A binder for this site on GrpB, a glutamate-rich protein from Bacillaceae, faced a problem of mixed chemistry. The site's strands and helices carry hydrophobic side chains interspersed with acids and bases, and covering the former risks stripping water from charges and backbone groups that then need new partners.

Target sequence: MEVPIPNIKAKPVIDIMVEVTNISEVDKFNSEMEQLGYEVMGEYGIPKRRFFIKGGDNRTHHVHFYEEGNEEIARHLAFRDYMIAHPEEAIKYSELKQTLAEKSPTNITKYIEGKNNYIKAIDDKAETWRKTNLFN

Starting minibinder, 92 residues: MSDRPSFRVRRISDLDPDNPADEALYEAVVDLVRILPPNANIYIDPGSDFRLEIDARDRTIRAFRNGREIAASDPDGELRIGNIVLRFDDPQ

Computed backbone of the complex, before any changes:
Amino acid sequence: MEVPIPNIKAKPVIDIMVEVTNISEVDKFNSEMEQLGYEVMGEYGIPKRRFFIKGGDNRTHHVHFYEEGNEEIARHLAFRDYMIAHPEEAIKYSELKQTLAEKSPTNITKYIEGKNNYIKAIDDKAETWRKTNLFN
Amino acid sequence: MSDRPSFRVRRISDLDPDNPADEALYEAVVDLVRILPPNANIYIDPGSDFRLEIDARDRTIRAFRNGREIAASDPDGELRIGNIVLRFDDPQ
């Protein structure tokens, strides 16, 4: 008898995106985030992002703050909208995520690279699809 | 500009506890309301179908699923999501 808990099979990371009007205002809360148990990562390779990681018990949170207009927001939302419109792709992505949560460390790099390739391919399709559906 | 908006986040302890997904949502919201600037949008798992929109200036909270609004805070600024209540604090 399995507990019906979505996305909880092997300590999945809870991924959170926060869209804000002014990214520099987020810096004012670095110490408060640390008090909440987050490590302050700064941009961590993506300009105009503020990235925070909460480690802990059986749960881990990744929080990304982006300023409005950041292309990363547009990519994520286009990805989401595409997956809503294409349930078969959403199932494939969900199965991929579940596989990553269950795989041994020996193959984790290969599966992460495969996941990133899949995401990039979907991002391209989602961008094209979004542009052609502006008339709908 | 003034401090971040004041929120009250509580669990409805009289209701039956839900699965860990509600716990994860509760933890994320509690953490983020301490630092939210005005007009922040929160996407839990941004490839998912769920989003919260929080506007401190208008004191509104709106929840979306599949791009559609499924709930909005009432005139008192309260929104219920499962066992979690989100509400702007009254001025004290």
């Amino acid at each position: 008898m399995e507990v019906p808990i979505p996305n909880i099979k092997a300590k999945p990371v809870i991924d959170i995106m926060v869209e804000v009007t002014n990214i520099s205002e987020v810096d004012k809360f670095n110490s408060e985030m640390e008090q909440l148990g987050y490590e302050v990562m700064g941009e961590y390779g993506i300009p105009k992002r503020r990235f925070f990681i909460k480690g802990g018990d059986n749960r881990t949170h990744h929080v990304h703050f982006y300023e409005e207009g950041n292309e990363e927001i547009a990519r994520h939302l286009a990805f989401r909208d595409y997956m809503i419109a294409h349930p078969e792709e959403a199932i494939k992505y969900s199965e991929l995520k579940q596989t990553l949560a269950e795989k041994s460390p020996t193959n984790i790099t290969k599966y992460i690279e495969g996941k990133n390739n899949y995401i990039k391919a979907i991002d391209d399709k989602a961008e094209t699809w979004r542009k052609t559906n502006l008339f709908n | 500009m003034s401090d971040r908006p004041s929120f009250r986040v509580r669990r409805i302890s009289d209701l039956d506890p839900d699965n860990p997904a509600d716990e994860a949502l509760y933890e994320a919201v509690v953490d983020l309301v301490r630092i939210l600037p005005p007009n922040a949008n929160i996407y839990i798992d941004p490839g998912s179908d769920f989003r919260l929109e929080i506007d401190a200036r208008d004191r509104t909270i709106r929840a979306f699923r599949n791009g559609r609004e499924i709930a909005a805070s009432d005139p008192d600024g309260e929104l219920r999501i499962g066992n979690i209540v989100l509400r702007f604090d009254d001025p004290q």

All structures and outcomes here were computed predictions, not laboratory measurements. Each variant was made from the baseline, the best design up to that point, and compared with it.

The first variant combined E23I, I35L and S48A. Ile35, in the binder's helix, had rested against target Phe29, Met33 and Phe65, while Glu23 and Ser48 grazed target Arg59 and Arg80, respectively. The swaps were expected to weaken the complex greatly and were dropped. No reliable pose emerged. Leucine's different branching may have suited the hydrophobic patch poorly, although its effect was not isolated.

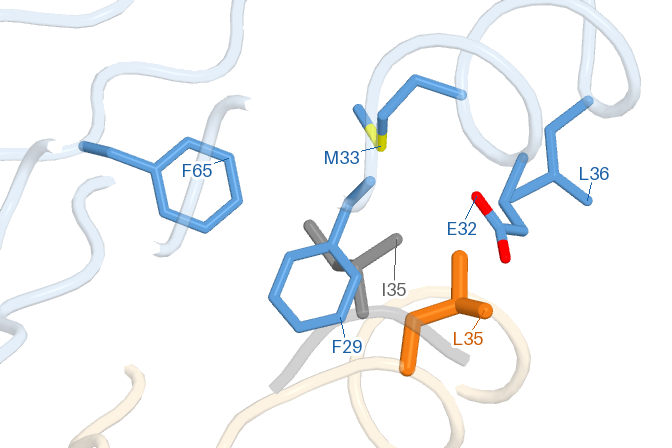
Binder swap I35L, with the old side chain in gray, the new one in orange and target residues, including Phe29, Met33 and Phe65, in blue. Throughout, dashed lines are the polar contacts of just the one model drawn; only those that persist from model to model count as bonds in the text.

The next variant carried E27Y, S48T and R51D. Binder Glu27 had formed a salt bridge with target Arg59 and leaned on His61; binder Ser48 and Arg51 lay near target Arg80. Following these swaps, the binder was predicted to bind much less tightly, and the baseline stood. With no dependable pose, one could only infer that losing the salt bridge might outweigh any relief of repulsion between the arginines.

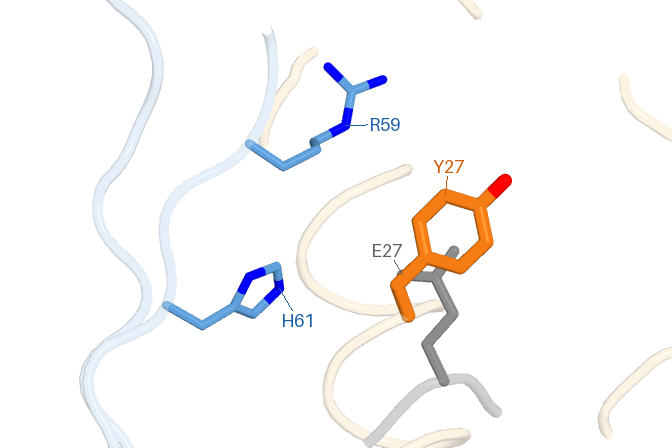
Binder swap E27Y beside target Arg59 and His61.

R4P, D31E, N41L and S48G came together. Binder Arg4 and Asp31 had paired with target Glu32 and Lys54, respectively, Asn41 had hydrogen-bonded to target Glu19, and Ser48 had brushed target Arg80. The variant gave a predicted loss of affinity and was set aside. Its placement was uncertain, but removing two polar side chains and lengthening a third plausibly disturbed those pairings.

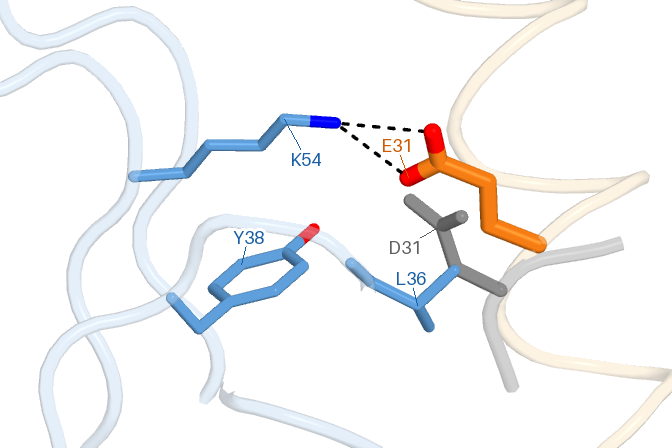
Binder swap D31E with target Leu36, Tyr38 and Lys54.

Another variant joined E23D, I35W, A40Y and S48Q. Of these binder positions, only Ile35 had packed firmly; Ala40 skimmed target Val18, Glu19 and Val20. When binding was evaluated, the computed call was strongly unfavorable, and nothing was kept. The binder could not be placed with confidence. Two new aromatic rings may have been too bulky for the space available.

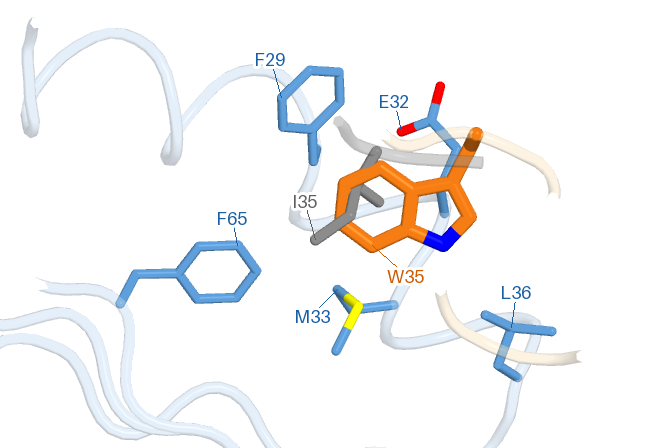
Binder swap I35W near target Phe29, Met33 and Phe65.

P37L, N39E and D45L altered a binder loop and the following strand. Pro37 had lain against target Val20, Asn39 had grazed target Glu19, and Asp45 had made a backbone hydrogen bond to target Asp15 and a salt bridge to target Lys97. The set was expected to destabilize the complex severely and was discarded. No trustworthy pose resulted; a looser loop and a lost ion pair were possible causes.

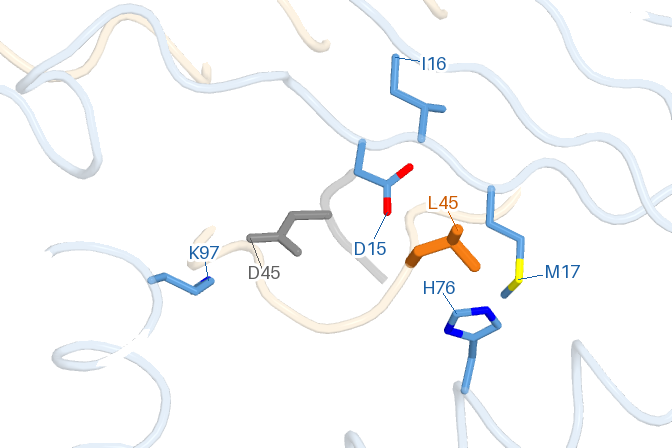
Binder swap D45L, overlaid on the earlier design's pose, near target Asp15 and Lys97.

R4E, I42P, Y43F and R51H followed. Binder Tyr43 had paired its backbone with target Met17, packed against Met17 and Leu77, and hydrogen-bonded to target Glu19. Binder Ile42 lightly touched the same strand, while Arg4 bridged to target Glu32 and Arg51 faced target Arg80. With these swaps, binding was predicted to be looser, so the baseline remained. The pose was unresolved, but proline lacks an amide hydrogen and could have distorted the strand, and binder Glu4 could have repelled target Glu32.

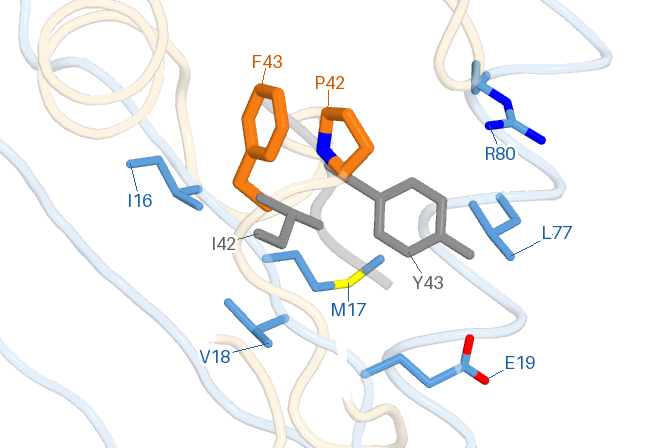
Binder swaps Y43F and I42P, overlaid on the earlier design's pose, with target Met17, Glu19 and Leu77.

The next set was N19D, E27L, L32G and I42F. Binder Leu32 had packed against target Ile16 and Glu27 had paired with target Arg59, whereas Asn19 and Ile42 made only glancing contacts. This variant showed a large predicted drop in affinity and was rejected. No clear binding mode appeared. Glycine removes a hydrophobic side chain and tends to destabilize helices, which may have compounded the loss of the salt bridge.

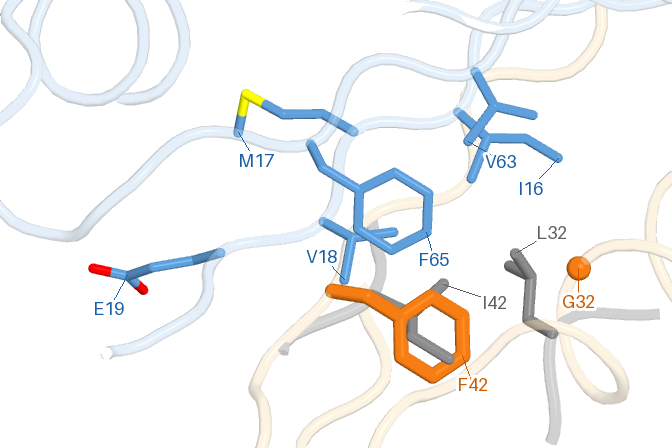
Binder swaps I42F and L32G near target Ile16, Val18 and Phe65.

P20G, A28L and D31Y all fell in the binder's helix. Pro20 had no consistent partner, Ala28 just reached target Ile16 and His61, and Asp31 had engaged target Leu36, Tyr38 and Lys54. The modelled effect on binding was unfavorable, leaving the baseline in place. New contacts could not be assigned, though tyrosine could not have supplied the charge that paired with target Lys54.

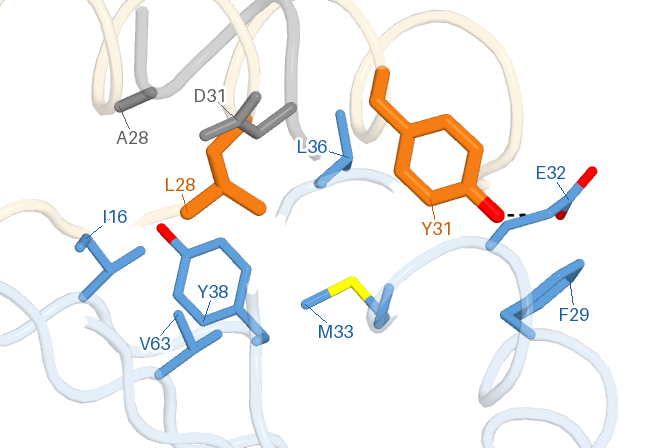
Binder swaps D31Y and A28L with target Ile16, Leu36 and Tyr38.

S13V, D31E, A40L and G77D revisited binder Asp31, the partner of target Tyr38 and Lys54, and the lightly engaged Ala40. Binder Ser13 and Gly77 had no lasting target contact. The swaps were expected to weaken the complex and were not retained. The pose was again uncertain. A second setback involving D31E suggested that the acid's reach mattered, although other swaps accompanied it both times.

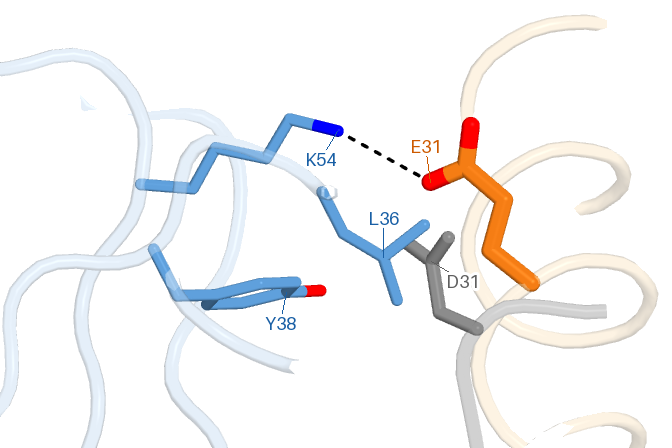
Binder swap D31E among target Leu36, Tyr38 and Lys54.

E27K, A28I and I44L were tried next. Binder Glu27 had bridged to target Arg59, while Ala28 brushed target Ile16 and Ile44 pressed against it. After these swaps, the binder was predicted to hold the target less tightly, and the baseline was unchanged. No convincing pose was found, but a lysine facing target Arg59 would probably have turned attraction into repulsion.

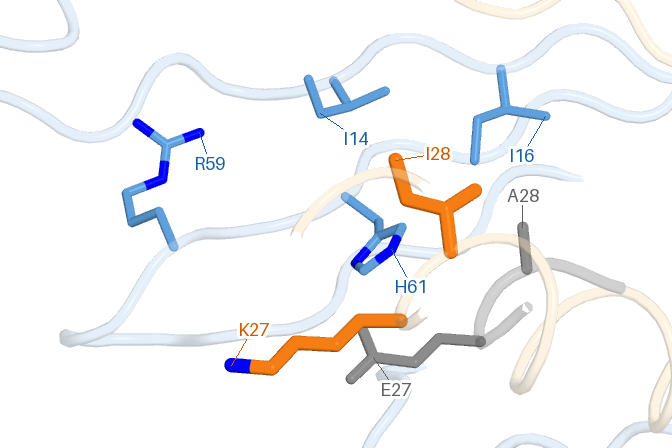
Binder swaps A28I and E27K near target Ile16, Arg59 and His61.

Another variant comprised R34M, L36Y, G47S and S48R. Binder Arg34 had formed a salt bridge with target Glu32; in the binder's loops, Leu36 grazed target Val18, and Gly47 and Ser48 grazed target Arg80. The result was a predicted affinity loss, and the set was dropped. Without a settled pose, the missing salt bridge and a new positive charge near target Arg80 remained only candidate explanations.

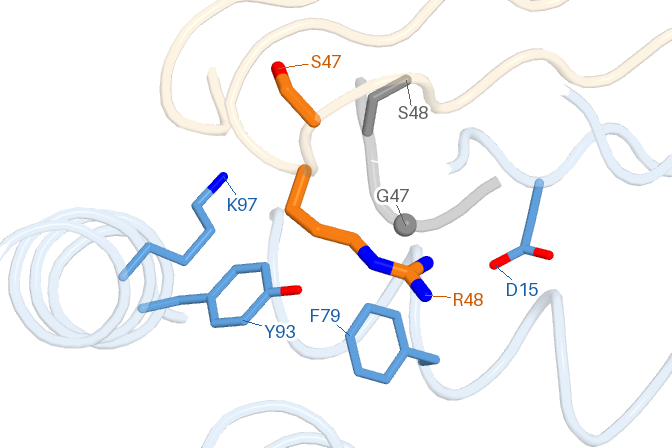
Binder swaps S48R and G47S with target Phe79, Tyr93 and Lys97.

A21E, A24L and G47P replaced three small binder residues. In the helix, Ala21 had brushed target Ile5 and Ala24 had sat against target Ile14; the loop residue Gly47 had skimmed target Phe79 and Arg80. The computed verdict on binding was favorable, and this variant became the baseline. The pose shifted, with Leu24 against target Ile14 and no steady contacts for Glu21 or Pro47. Binder Glu27 gained a salt bridge to target Lys11 and exchanged packing on target His61 for a backbone hydrogen bond. Binder Asn41 lost a hydrogen bond to target Glu19, and Ile44 left target Ile16. Leucine may have buried more hydrophobic surface and proline may have stiffened the loop, but neither was tested alone.

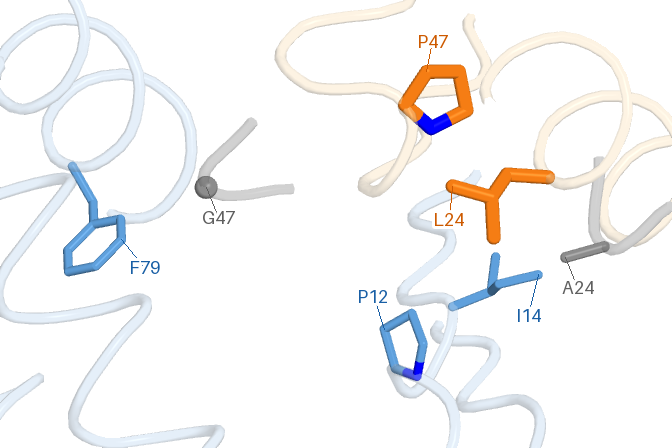
Binder swaps A24L and G47P with target Pro12, Ile14 and Phe79.

R34Y, Y43M and P46R were made on this baseline. Binder Arg34 had paired with target Glu32, Tyr43 had lain against target Met17, Leu77 and Arg80, and Pro46 against target Pro12 and Ile14. The swaps were expected to weaken the complex sharply and were discarded. No reliable pose remained, perhaps because an ion pair was lost and flexible methionine could not replace a flat ring.

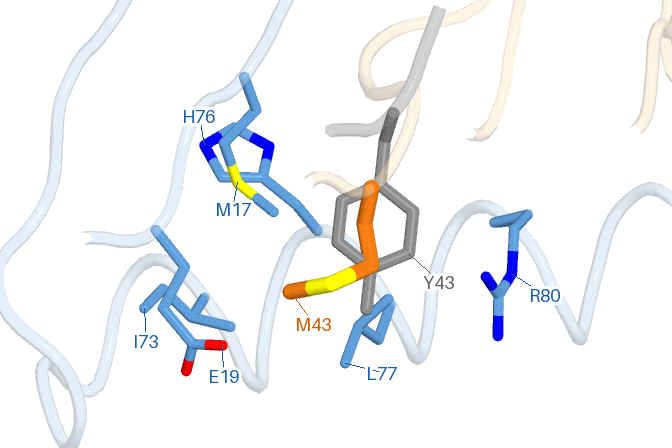
Binder swap Y43M near target Met17, Leu77 and Arg80.

R34A, I35A, D49P and N66R came next. Binder Arg34 had bridged to target Glu32, and Ile35 had covered target Phe29, Met33 and Phe65. Binder Asp49 and, faintly, Asn66 had touched target Ile84. Following the swaps, far weaker binding was predicted, and the baseline held. The pose was undetermined, but trimming adjacent helix residues to alanine probably removed both charge pairing and hydrophobic burial.

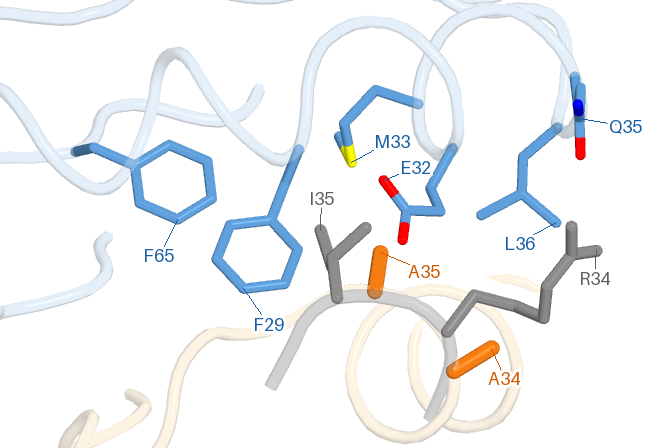
Binder swaps I35A and R34A with target Phe29, Glu32, Met33 and Phe65.

A28I, D31Y and Y43N spanned the binder's helix and strand. Ala28 had contacted target Ile16, Asp31 had bonded to target Tyr38 and Lys54, and Tyr43 had covered target Met17 and Leu77. The variant brought a large predicted loss of affinity and was not kept. It gave no dependable pose. As in earlier variants, losing the binder's Asp31 or Tyr43 may have contributed, as may crowding at position 28.

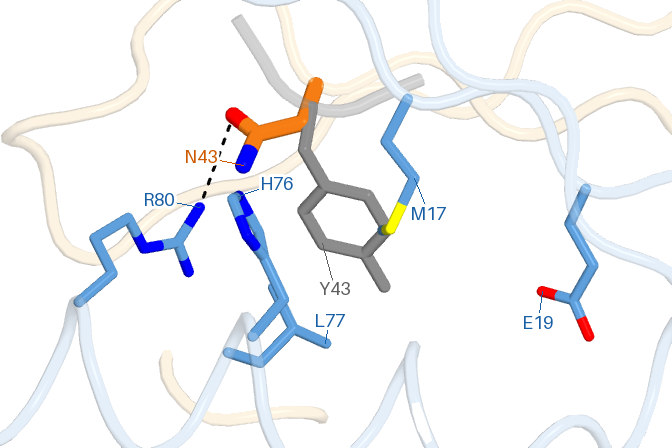
Binder swap Y43N beside target Met17, Glu19 and Leu77.

L25V, P46A and D49G each made a binder side chain smaller. Leu25 had lacked a regular partner, Pro46 had rested on target Pro12 and Ile14, and Asp49 on target Ile84. The predicted effect on binding was favorable, and all three entered the baseline. Val25 and Ala46 only grazed target Ile14, and Gly49 had no persistent contact. Binder Leu24 gained packing against target Thr60 and His61 and a backbone hydrogen bond to the latter. Binder Glu27 lost its bonds to target Lys11 and His61, and Arg4 left target Phe29. Smaller residues may have let the helix settle differently, but the contacts did not clearly explain the gain.

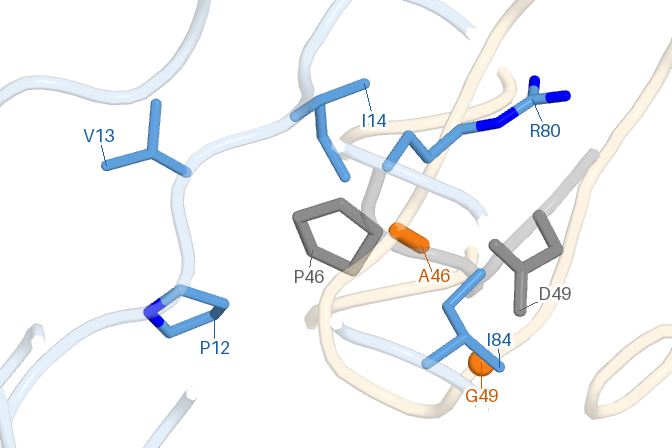
Binder swaps P46A and D49G with target Pro12, Ile14 and Ile84.

P5L, N39S, I44F and D45E were then introduced. Binder Pro5 had no stable contact, Asn39 brushed target Thr21, and Ile44 again lay against target Ile16. Binder Asp45 had bridged to target Arg80 and paired its backbone with target Asp15, leaving the two acids close. The swaps were expected to strengthen the complex and were carried forward. Phe44 packed against target Ile16, and Glu45 kept the backbone bond while shedding both the close like charge and the salt bridge. Leu5 stayed unengaged and Ser39 marginal. Elsewhere, binder Val25 and Leu32 gained packing on target Ile14 and Met33, respectively, while some other helix contacts lapsed. Reduced repulsion and a larger hydrophobic face were plausible, though unseparated, contributors.

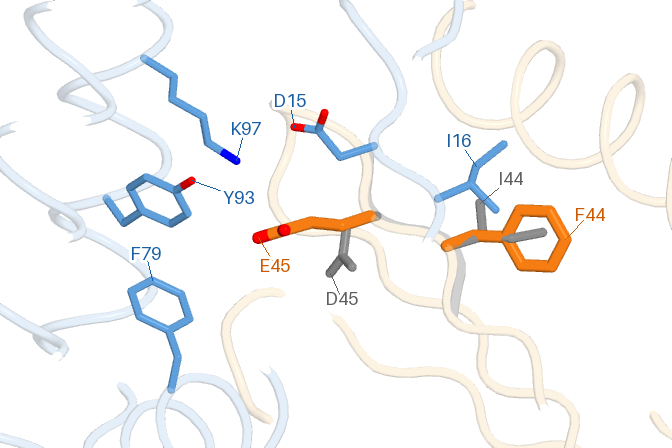
Binder swaps D45E and I44F, with the old binder overlaid on the new pose, near target Asp15, Ile16 and Lys97.

That variant was the best overall, with a confidently modelled interface and far better predicted binding than the start. It carried P5L, A21E, A24L, L25V, N39S, I44F, D45E, P46A, G47P and D49G.

Final sequence: MSDRLSFRVRRISDLDPDNPEDELVYEAVVDLVRILPPSANIYFEAPSGFRLEIDARDRTIRAFRNGREIAASDPDGELRIGNIVLRFDDPQ

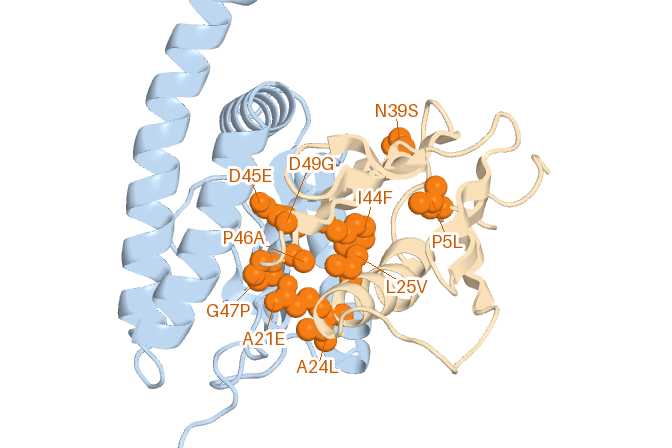
The whole final complex, with the target in pale blue, the binder in pale orange and side chains that differ from the start as orange spheres.

Overall, the predictions favored a binder that paired a strand with the target's and laid a helix over the neighboring hydrophobic surface. Binder Asn41, Tyr43 and Glu45 made backbone hydrogen bonds to target Glu19, Met17 and Asp15, respectively. Hydrophobic or aromatic side chains supported this pairing: Ile42 on target Val18, Tyr43 on target Met17 and Leu77, and Phe44 on target Ile16.

On the helix, the favored side chains were aliphatic at positions 24 and 25, against target Ile14, and at 32 and 35, against target Met33, with acids at 27 and 31 to meet target Lys54. In the final model's loops, binder Leu36 covered target Val18 and Phe65, Pro37 met target Phe29, and Pro47 had come to rest on target Pro12, Val13 and Lys97. Binder Arg4, Glu53 and Arg57 added salt bridges to target Glu32, Arg80 and Glu68, respectively.

The predictions disfavored variants that removed the acids at binder positions 27 and 31, lengthened Asp31, enlarged Ala28 or Ala40, replaced Arg34, Ile35 or Tyr43, or placed glycine at 32 or proline at 42. Because every swap was made alongside others, these preferences remained inferences from combinations.